The CTCK domain of Cerberus from Xenopus tropicalis poses a problem of mixed chemistry. The site is built mostly from β-strands, where exposed aliphatic and aromatic side chains lie among charged residues and backbone groups available for hydrogen bonding. A binder, here a nanobody (VHH), has to cover the greasy surface while leaving the polar groups either paired or in water.

Target sequence: CKTLPFTQNIVHENCDRMVIQNNLCFGKCISLHVPNQQDRRNTCAHCLPSKFTLNHLALNCTGSNNVVKVVMMVEECACEAHKNN

Starting nanobody: QVQLVESGGGLVRPGGSLRLSCAASGSTFYLALMGWYRQAPGKQRELVARIIMGGEIKYADSVKGRFTISRDNAKNAVYLQMNSLKPEDTAVYYCNAADMFDLSQHYWGQGTQVTVSS

Predicted starting complex, target first:
């Protein structure tokens, strides 16, 4: 379970495009349940963001107001156990 | 286009419990933020609880210790367990979410009524 870098295009109607670098989470996590059978623990792990920051991006837009977008900037990924609810 | 559908509302006596559920569909990316807001008649919509991917949770002070938020990332679902309900918890409860690309752009459900009365 690791970060996967990607180039993110920030697009909004009537605003200049902004390009940033971000990460997605990628890779296998170990699962302890058996598919299609009863599992007493019934637990699966998923590769998810474990550390991130919030980035406030001001876009330059036509018209009277600028647009601000808040983007989750993924820094680390880890396996998170998923519980059956 | 993300769609949010709430369920689990209803009428309950004071001291009772309800569990709200919200399922999101139409998203191909992480829902970085999921949560619950409520609006009583004549009042502004207020945060009840929110949970960020990775597990960080915030509760309104009025519900701490009584309400528990949880999420199922594989199902894109969020839940609100409401215990020790009081008449002042009566409101329409709205599910809310944001994807990782713009947490300031919230998606909203249509709401589910919760009524706490004798």
């Amino acid at each position: 379970c690791k970060t996967l870098p990607f180039t993110q295009n920030i697009v909004h109607e009537n605003c200049d495009r902004m390009v940033i670098q971000n990460n997605l989470c990628f890779g296998k996590c170990i699962s302890l349940h058996v598919p299609n059978q009863q599992d007493r623990r019934n637990t699966c792990a998923h590769c998810l963001p474990s550390k991130f920051t919030l980035n406030h991006l001001a876009l330059n837009c036509t018209g009277s107001n600028n647009v601000v977008k808040v983007v989750m900037m993924v820094e680390e990924c880890a396996c998170e156990a998923h519980k059956n609810n | 286009q993300v769609q949010l559908v709430e369920s689990g509302g209803g009428l309950v006596r004071p001291g009772g419990s309800l569990r709200l559920s919200c399922a999101a569909s139409g998203s191909t990316f992480y829902l970085a933020l999921m949560g619950w807001y409520r609006q009583a008649p004549g009042k502004q919509r207020e945060l009840v609880a929110r949970i960020i991917m990775g597990g960080e949770i915030k509760y309104a002070d009025s519900v701490k210790g009584r309400f528990t938020i949880s999420r199922d990332n594989a199902k894109n679902a969020v839940y609100l367990q409401m215990n020790s309900l009081k008449p002042e918890d009566t409101a329409v409860y709205y599910c809310n979410a944001a994807d990782m690309f713009d947490l300031s752009q919230h998606y909203w459900g249509q709401g589910t009524q919760v009524t706490v009365s004798s």

Residues are numbered sequentially along each chain, without an antibody numbering scheme. Every complex described is a computed model, and every binding outcome is a prediction drawn from such models.

At the start, the binder's CDR3 runs along a target strand, making backbone hydrogen bonds with target Val70 and Met72. Tyr30 of CDR1 lies against target Leu24 and Pro49, CDR2 covers target Pro49 and Phe52, and framework residues 72 to 74 reach target His46, Leu48, Glu80 and His82.

## Variant 1: position 104

The mutation p.Ser104Thr adds a methyl group to a CDR3 serine that only grazes target Val68, Lys69 and Val70. The modelled interface improves, and this becomes the best design so far. Thr104 rests against target Val70, probably giving it a better nonpolar partner. Elsewhere, binder Met53 gains contact with target Phe52, while binder Asn73 loses its hydrogen bond to target Glu80.

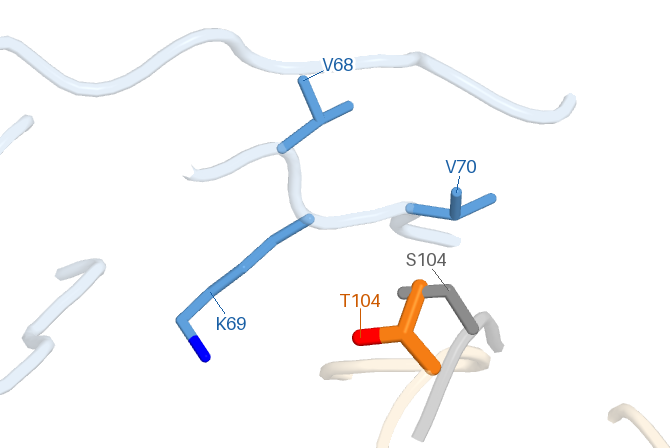
The p.Ser104Thr site, with the old side chain in gray, the new one in orange, and target Val68, Lys69 and Val70 in blue. Here and below, any dashes link polar atoms that lie close in one sampled model; the discussion ignores those that don't recur across predictions.

## Variant 2: positions 30 and 100

In p.Tyr30Gly + p.Met100Gln, two loops change. Tyr30 touches target Leu24, Cys25, Leu48, Pro49 and Met72 and hydrogen-bonds to the Cys25 backbone. Met100 contacts target Leu24 and Met72, pairing backbones with the latter. The predicted loss is large, and neither mutation is kept. The binder cannot be placed reliably. Removing a broadly engaged ring is a plausible cause, though this pair alone cannot show it.

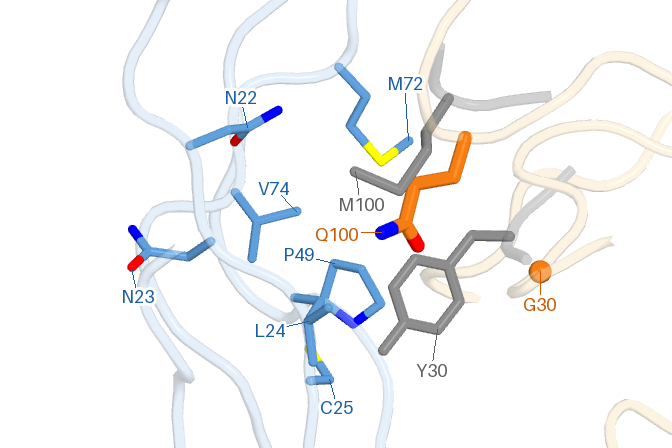
The p.Tyr30Gly + p.Met100Gln sites near target Leu24, Cys25, Pro49 and Met72.

## Variant 3: position 28

CDR1 Thr28, replaced in p.Thr28Ile, has no consistent contact with the target. Predicted binding is essentially unchanged, so threonine stays. Isoleucine finds no partner either, which suggests that its extra hydrocarbon has nothing to cover.

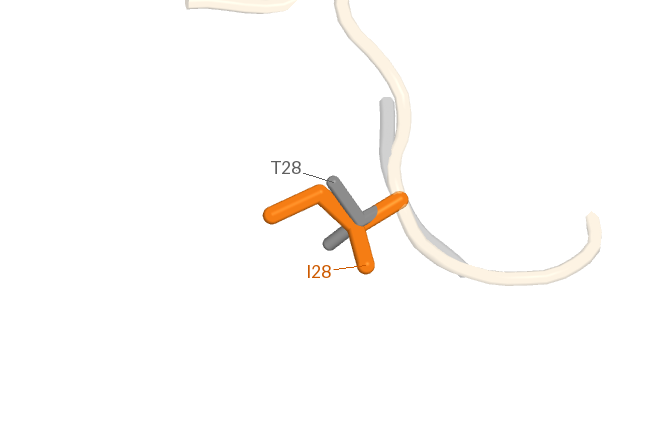
The p.Thr28Ile site, with no target residue near enough to draw.

## Variant 4: position 104

With p.Thr104Trp, a bulky indole replaces the CDR3 threonine resting on target Val70. The variant is predicted to bind far worse and is set aside. No dependable arrangement of the complex emerges, perhaps because tryptophan cannot fit where the loop runs close to the target strand.

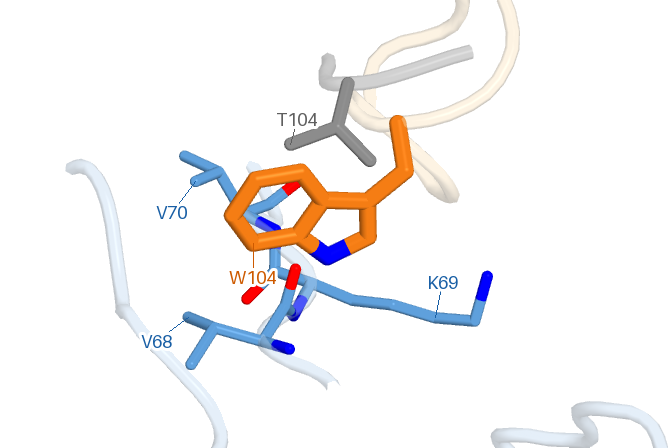
The p.Thr104Trp variant laid onto the earlier pose, beside target Val68, Lys69 and Val70.

## Variant 5: positions 54 and 103

The pair p.Gly54Tyr + p.Leu103Ile alters a CDR2 glycine that brushes target Phe52 and a CDR3 leucine that contacts target Leu54, Val70 and Val71, pairing backbones with Val70. The modelled interface deteriorates, and both mutations are dropped.

Tyr54 reaches target Pro49, Ser50 and Phe52 and hydrogen-bonds to target Glu80 and the Pro49 backbone. Ile103 loses target Val71 but keeps the rest. Branching near the backbone may suit position 103 poorly, or tyrosine may strain CDR2. Additional contacts evidently do not guarantee a better prediction.

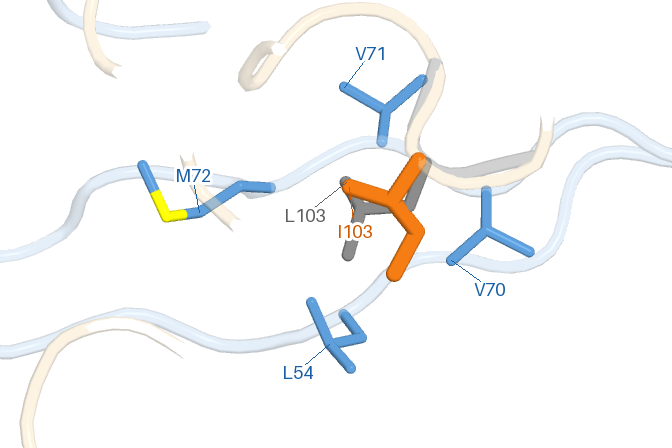
The p.Leu103Ile site among target Leu54, Val70, Val71 and Met72.

## Variant 6: positions 30 and 101

Two aromatic residues change in p.Tyr30Leu + p.Phe101His. Tyr30 spans the patch around target Leu24 and Pro49 and bonds to the target Cys25 backbone, while CDR3 Phe101 lies against target Phe6 and Gln8. A large predicted loss leaves the best design so far in place. Without a trustworthy pose, the cause is uncertain: leucine lacks the ring and hydroxyl, and histidine is more polar than phenylalanine.

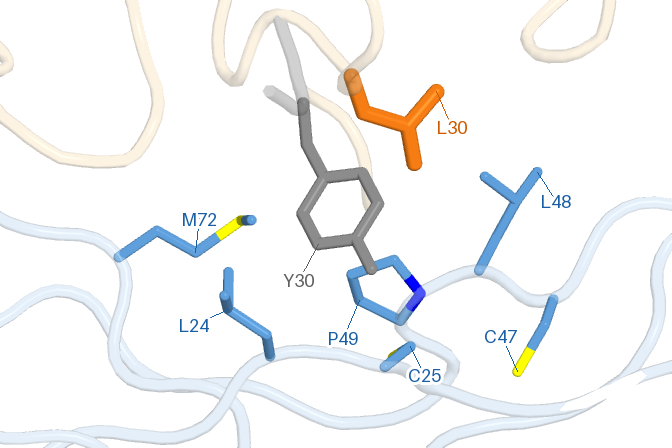
The p.Tyr30Leu site, overlaid on the earlier pose, near target Leu24, Cys25, Leu48 and Pro49.

## Variant 7: position 100

Here p.Met100Gln comes alone, replacing the methionine that touches target Leu24 and Met72. The modelled interface holds about level, and the mutation is not adopted.

Gln100 retains both the packing and the backbone bond with target Met72. Binder Phe101 picks up target Leu24 and a backbone hydrogen bond to target Gln8, while binder Tyr30 lets go of target Cys25. These and other shifts may cancel out. The tolerance points to Gly30 as the likely main problem in variant 2.

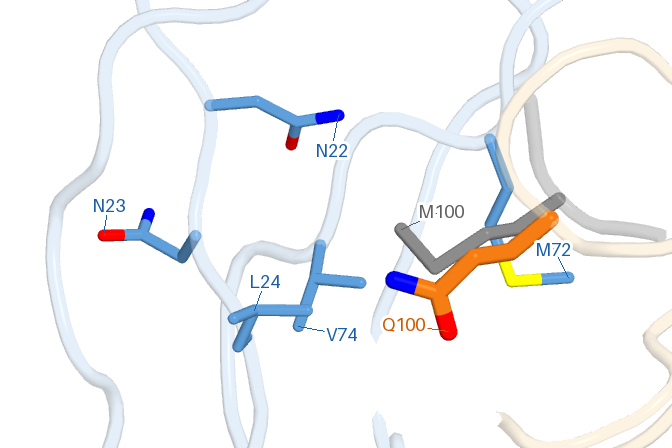
The p.Met100Gln site with target Asn23, Leu24, Met72 and Val74.

## Variant 8: position 103

The mutation p.Leu103Met puts a flexible, unbranched chain where leucine meets target Leu54, Val70 and Val71. There is no clear predicted gain or loss, and leucine remains. Met103 loses target Val71 but keeps the other contacts, including the backbone bond to Val70, and binder Phe101 and Thr104 add contacts. A similarly sized hydrophobic residue seems acceptable here.

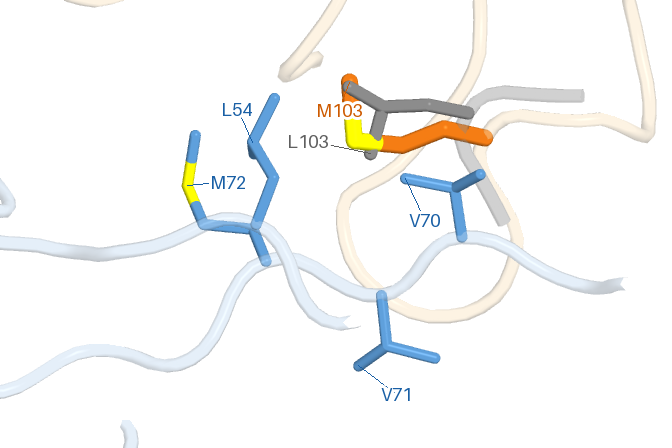
The p.Leu103Met site against target Leu54, Val70, Val71 and Met72.

## Variant 9: position 54

In p.Gly54Arg, a long cationic side chain replaces the CDR2 glycine that skims target Phe52. The variant is predicted to bind better and becomes the best design so far, carrying Arg54 with Thr104.

Arg54 forms a salt bridge with target Glu80, the likeliest source of the gain. CDR3 also adjusts: Phe101 trades packing against target Gln8 for a backbone hydrogen bond to it and reaches target Leu24, Thr104 meets target Lys69, and Leu103 leaves target Leu54.

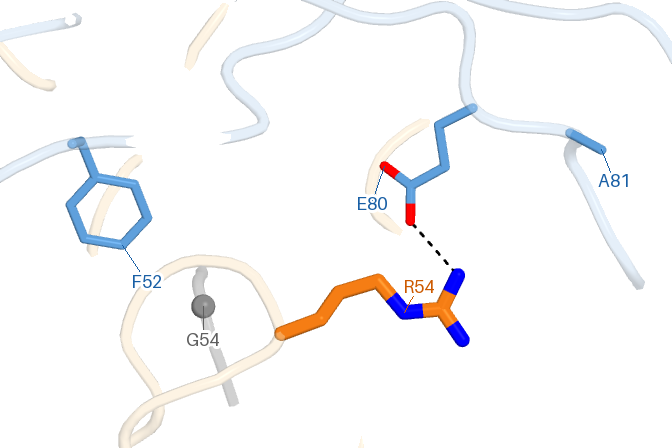
The p.Gly54Arg site with target Phe52, Glu80 and Ala81.

## Variant 10: positions 30 and 103

Isoleucine enters twice in p.Tyr30Ile + p.Leu103Ile. Tyr30 now contacts target Cys25, Leu48 and Pro49 and bonds to the Cys25 backbone, while Leu103 touches target Val70 and Val71. The result is a predicted loss, and the pair is discarded.

Ile30 keeps only target Leu48. Ile103 exchanges target Val71 for Leu54 and preserves its backbone bond. Reduced coverage at position 30 could explain the loss, but Ile103 also appears in variant 5 and may contribute.

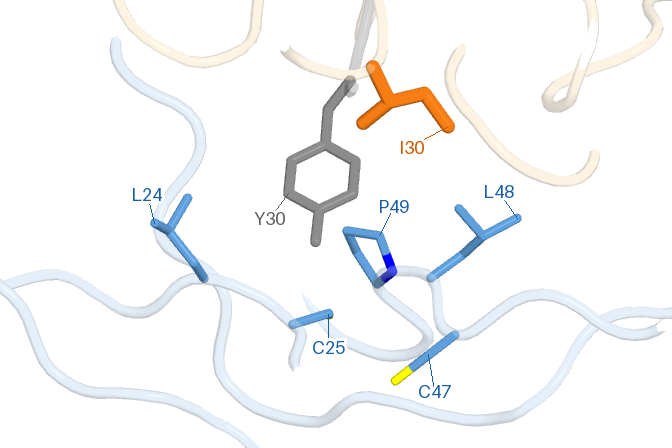
The p.Tyr30Ile site beside target Leu24, Cys25, Leu48 and Pro49.

## Variant 11: positions 52 and 101

The pair p.Ile52Leu + p.Phe101Tyr changes the CDR2 isoleucine lying on target Phe52 and the CDR3 ring against target Phe6 and Leu24. The modelled interface deteriorates sharply, so both original residues stay. The complex is too uncertain for contacts to be read. A hydroxyl may be costly in that nonpolar patch, or shifted branching may spoil the fit of CDR2.

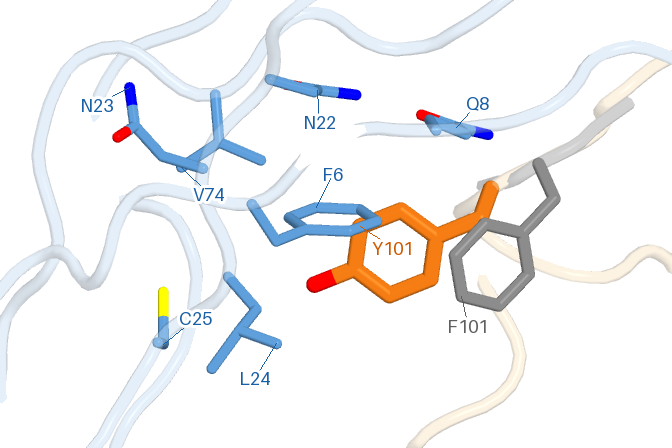
The p.Phe101Tyr site near target Phe6, Gln8 and Leu24.

## Variant 12: positions 30 and 32

Within CDR1, p.Tyr30Phe + p.Ala32Leu removes the hydroxyl from the tyrosine bonded to the target Cys25 backbone and enlarges an alanine touching target Met72. Predicted binding is far worse, and neither mutation goes forward. No convincing binding mode is found. Leucine may crowd a space suited to a methyl group, although its effect cannot be separated from the missing hydroxyl.

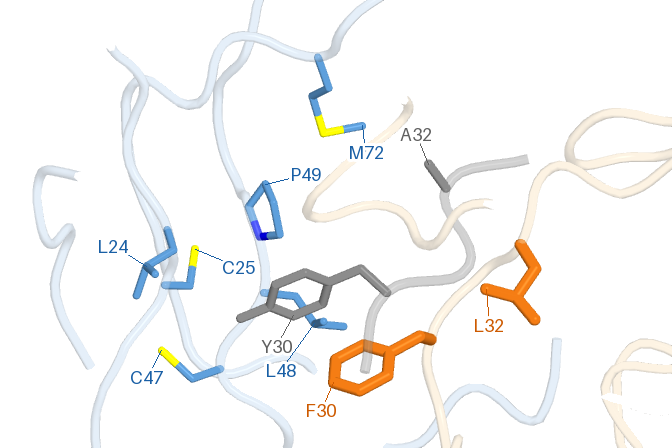
The p.Tyr30Phe + p.Ala32Leu sites with target Cys25, Leu48, Pro49 and Met72.

## Variant 13: positions 29 and 100

In p.Phe29Glu + p.Met100Gln, the CDR1 phenylalanine has no persistent target contact, while the methionine touches target Leu24 and Met72. The predicted gain is large, and both mutations join the best design so far.

Glu29 also has no regular partner, Gln100 keeps the packing and backbone bond with target Met72, and binder Tyr30 loses target Leu48 and Pro49. These contacts do not explain the gain. Gln100 alone is neutral in variant 7, so Glu29 may matter, perhaps through the shape of CDR1. That earlier design lacks Arg54, however, and the credit stays with the pair.

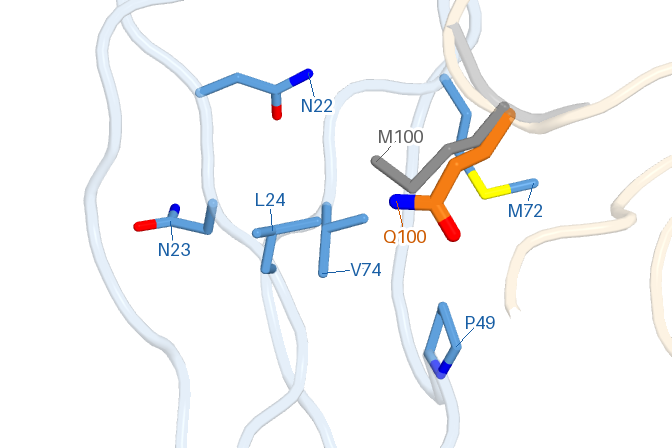
The p.Met100Gln site among target Leu24, Pro49, Met72 and Val74.

## Variant 14: positions 103 and 104

Adjacent CDR3 residues change in p.Leu103Trp + p.Thr104Val. Leu103 contacts target Val70 and Val71 and pairs with the Val70 backbone, and Thr104 touches target Lys69 and Val70. The variant is predicted to bind much worse and is not retained. Its placement is unresolved. The indole may push the loop off the strand, or the threonine hydroxyl may be missed.

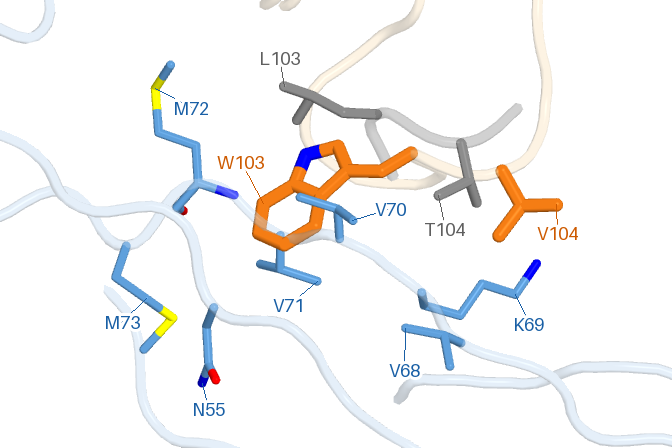
The p.Leu103Trp + p.Thr104Val variant laid onto the earlier pose, along target Lys69, Val70 and Val71.

## Variant 15: positions 101 and 102

The pair p.Phe101Tyr + p.Asp102Gly alters the ring touching target Phe6, Gln8 and Leu24 and the aspartate that forms a salt bridge with target Lys69. A large predicted loss follows, and both mutations are dropped. The models give no reliable geometry. Glycine removes the charge and may loosen CDR3, while Tyr101, shared with variant 11, is also suspect.

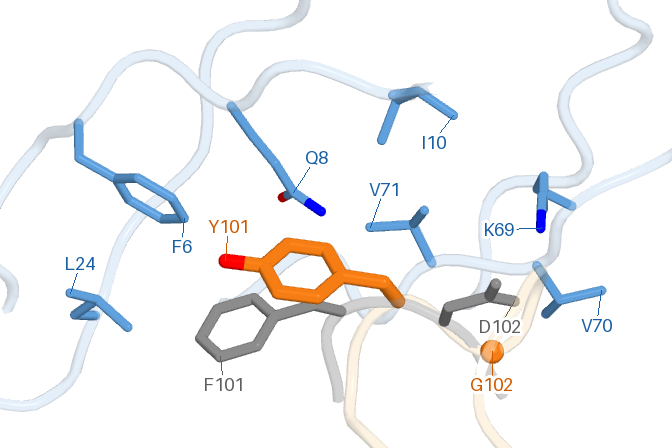
The p.Phe101Tyr + p.Asp102Gly variant superposed on the earlier pose, near target Phe6, Gln8, Leu24 and Lys69.

## Variant 16: position 105

With p.Gln105Glu, a negative charge enters a CDR3 position that has no lasting target contact. Predicted binding stays about the same, and glutamine is kept. Glu105 does form a salt bridge with target Lys69. That lysine already pairs with binder Asp102, so another carboxylate may only just repay the cost of shedding water.

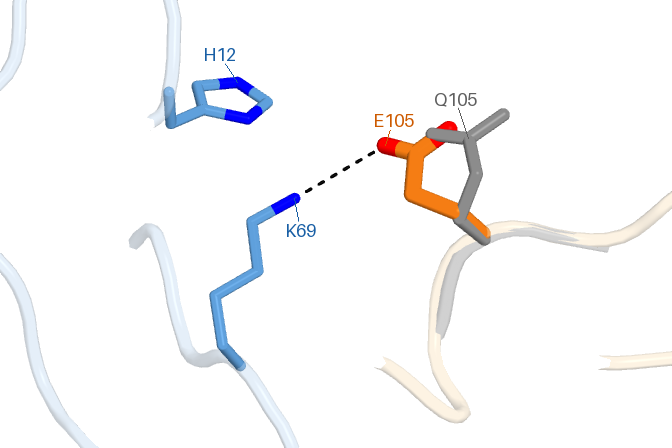
The p.Gln105Glu site with target His12 and Lys69.

## Variant 17: position 106

The mutation p.His106Phe gives a nonpolar ring to another CDR3 position with no regular target partner. The modelled interface deteriorates severely, so histidine stays. The binder no longer settles into a credible pose. Direct contacts offer no explanation, though histidine may help support the loop's conformation.

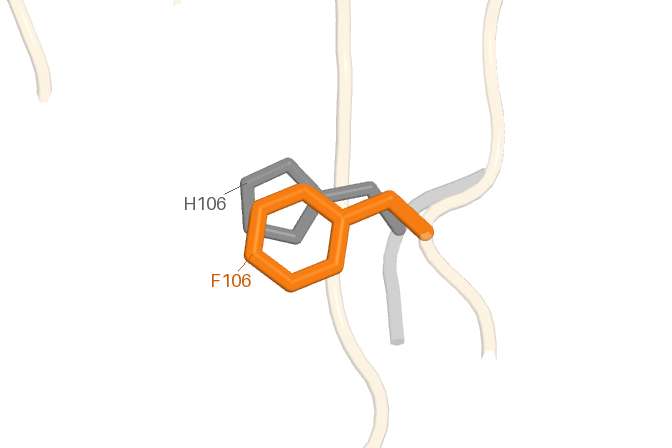
The p.His106Phe variant laid onto the earlier pose, with no target residue within drawing range.

## The resulting design

The overall best is variant 13, which carries p.Phe29Glu + p.Gly54Arg + p.Met100Gln + p.Ser104Thr. It is predicted to bind far better than the start, with moderate confidence in its modelled interface.

Final sequence: QVQLVESGGGLVRPGGSLRLSCAASGSTEYLALMGWYRQAPGKQRELVARIIMRGEIKYADSVKGRFTISRDNAKNAVYLQMNSLKPEDTAVYYCNAADQFDLTQHYWGQGTQVTVSS

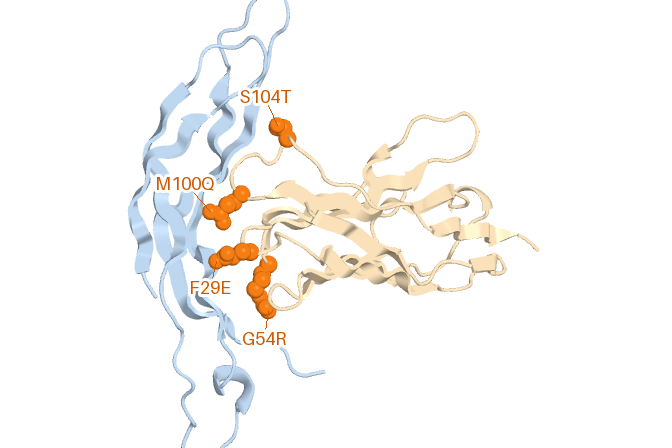
The whole final complex, with the target in pale blue, the binder in pale orange and the side chains that differ from the start as orange spheres.

## What this target wants

The predictions favor a CDR3 that pairs its backbone with target Met72 and Val70 through binder positions 100 and 103. Position 100 accepts methionine or glutamine, position 103 leucine or methionine, and position 104 does best with threonine. The best design keeps Phe101 against target Phe6, Gln8 and Leu24, and Asp102 opposite target Lys69.

In the other loops, they favor Tyr30 near target Leu24 and Arg54 facing target Glu80, alongside the original small Ala32 by target Met72 and hydrophobic Ile52 and Met53 over target Phe52. Glu29 combined with Gln100 is strongly favored, for reasons the contacts leave open.

The predictions argue against tryptophan at binder position 104 and phenylalanine at 106. Every variant that replaces Tyr30 or Phe101, or puts isoleucine or tryptophan at 103, is also predicted to bind worse, though all of these involve paired mutations. Adding hydrophobicity at binder position 28 or another acid near target Lys69 brings no predicted benefit.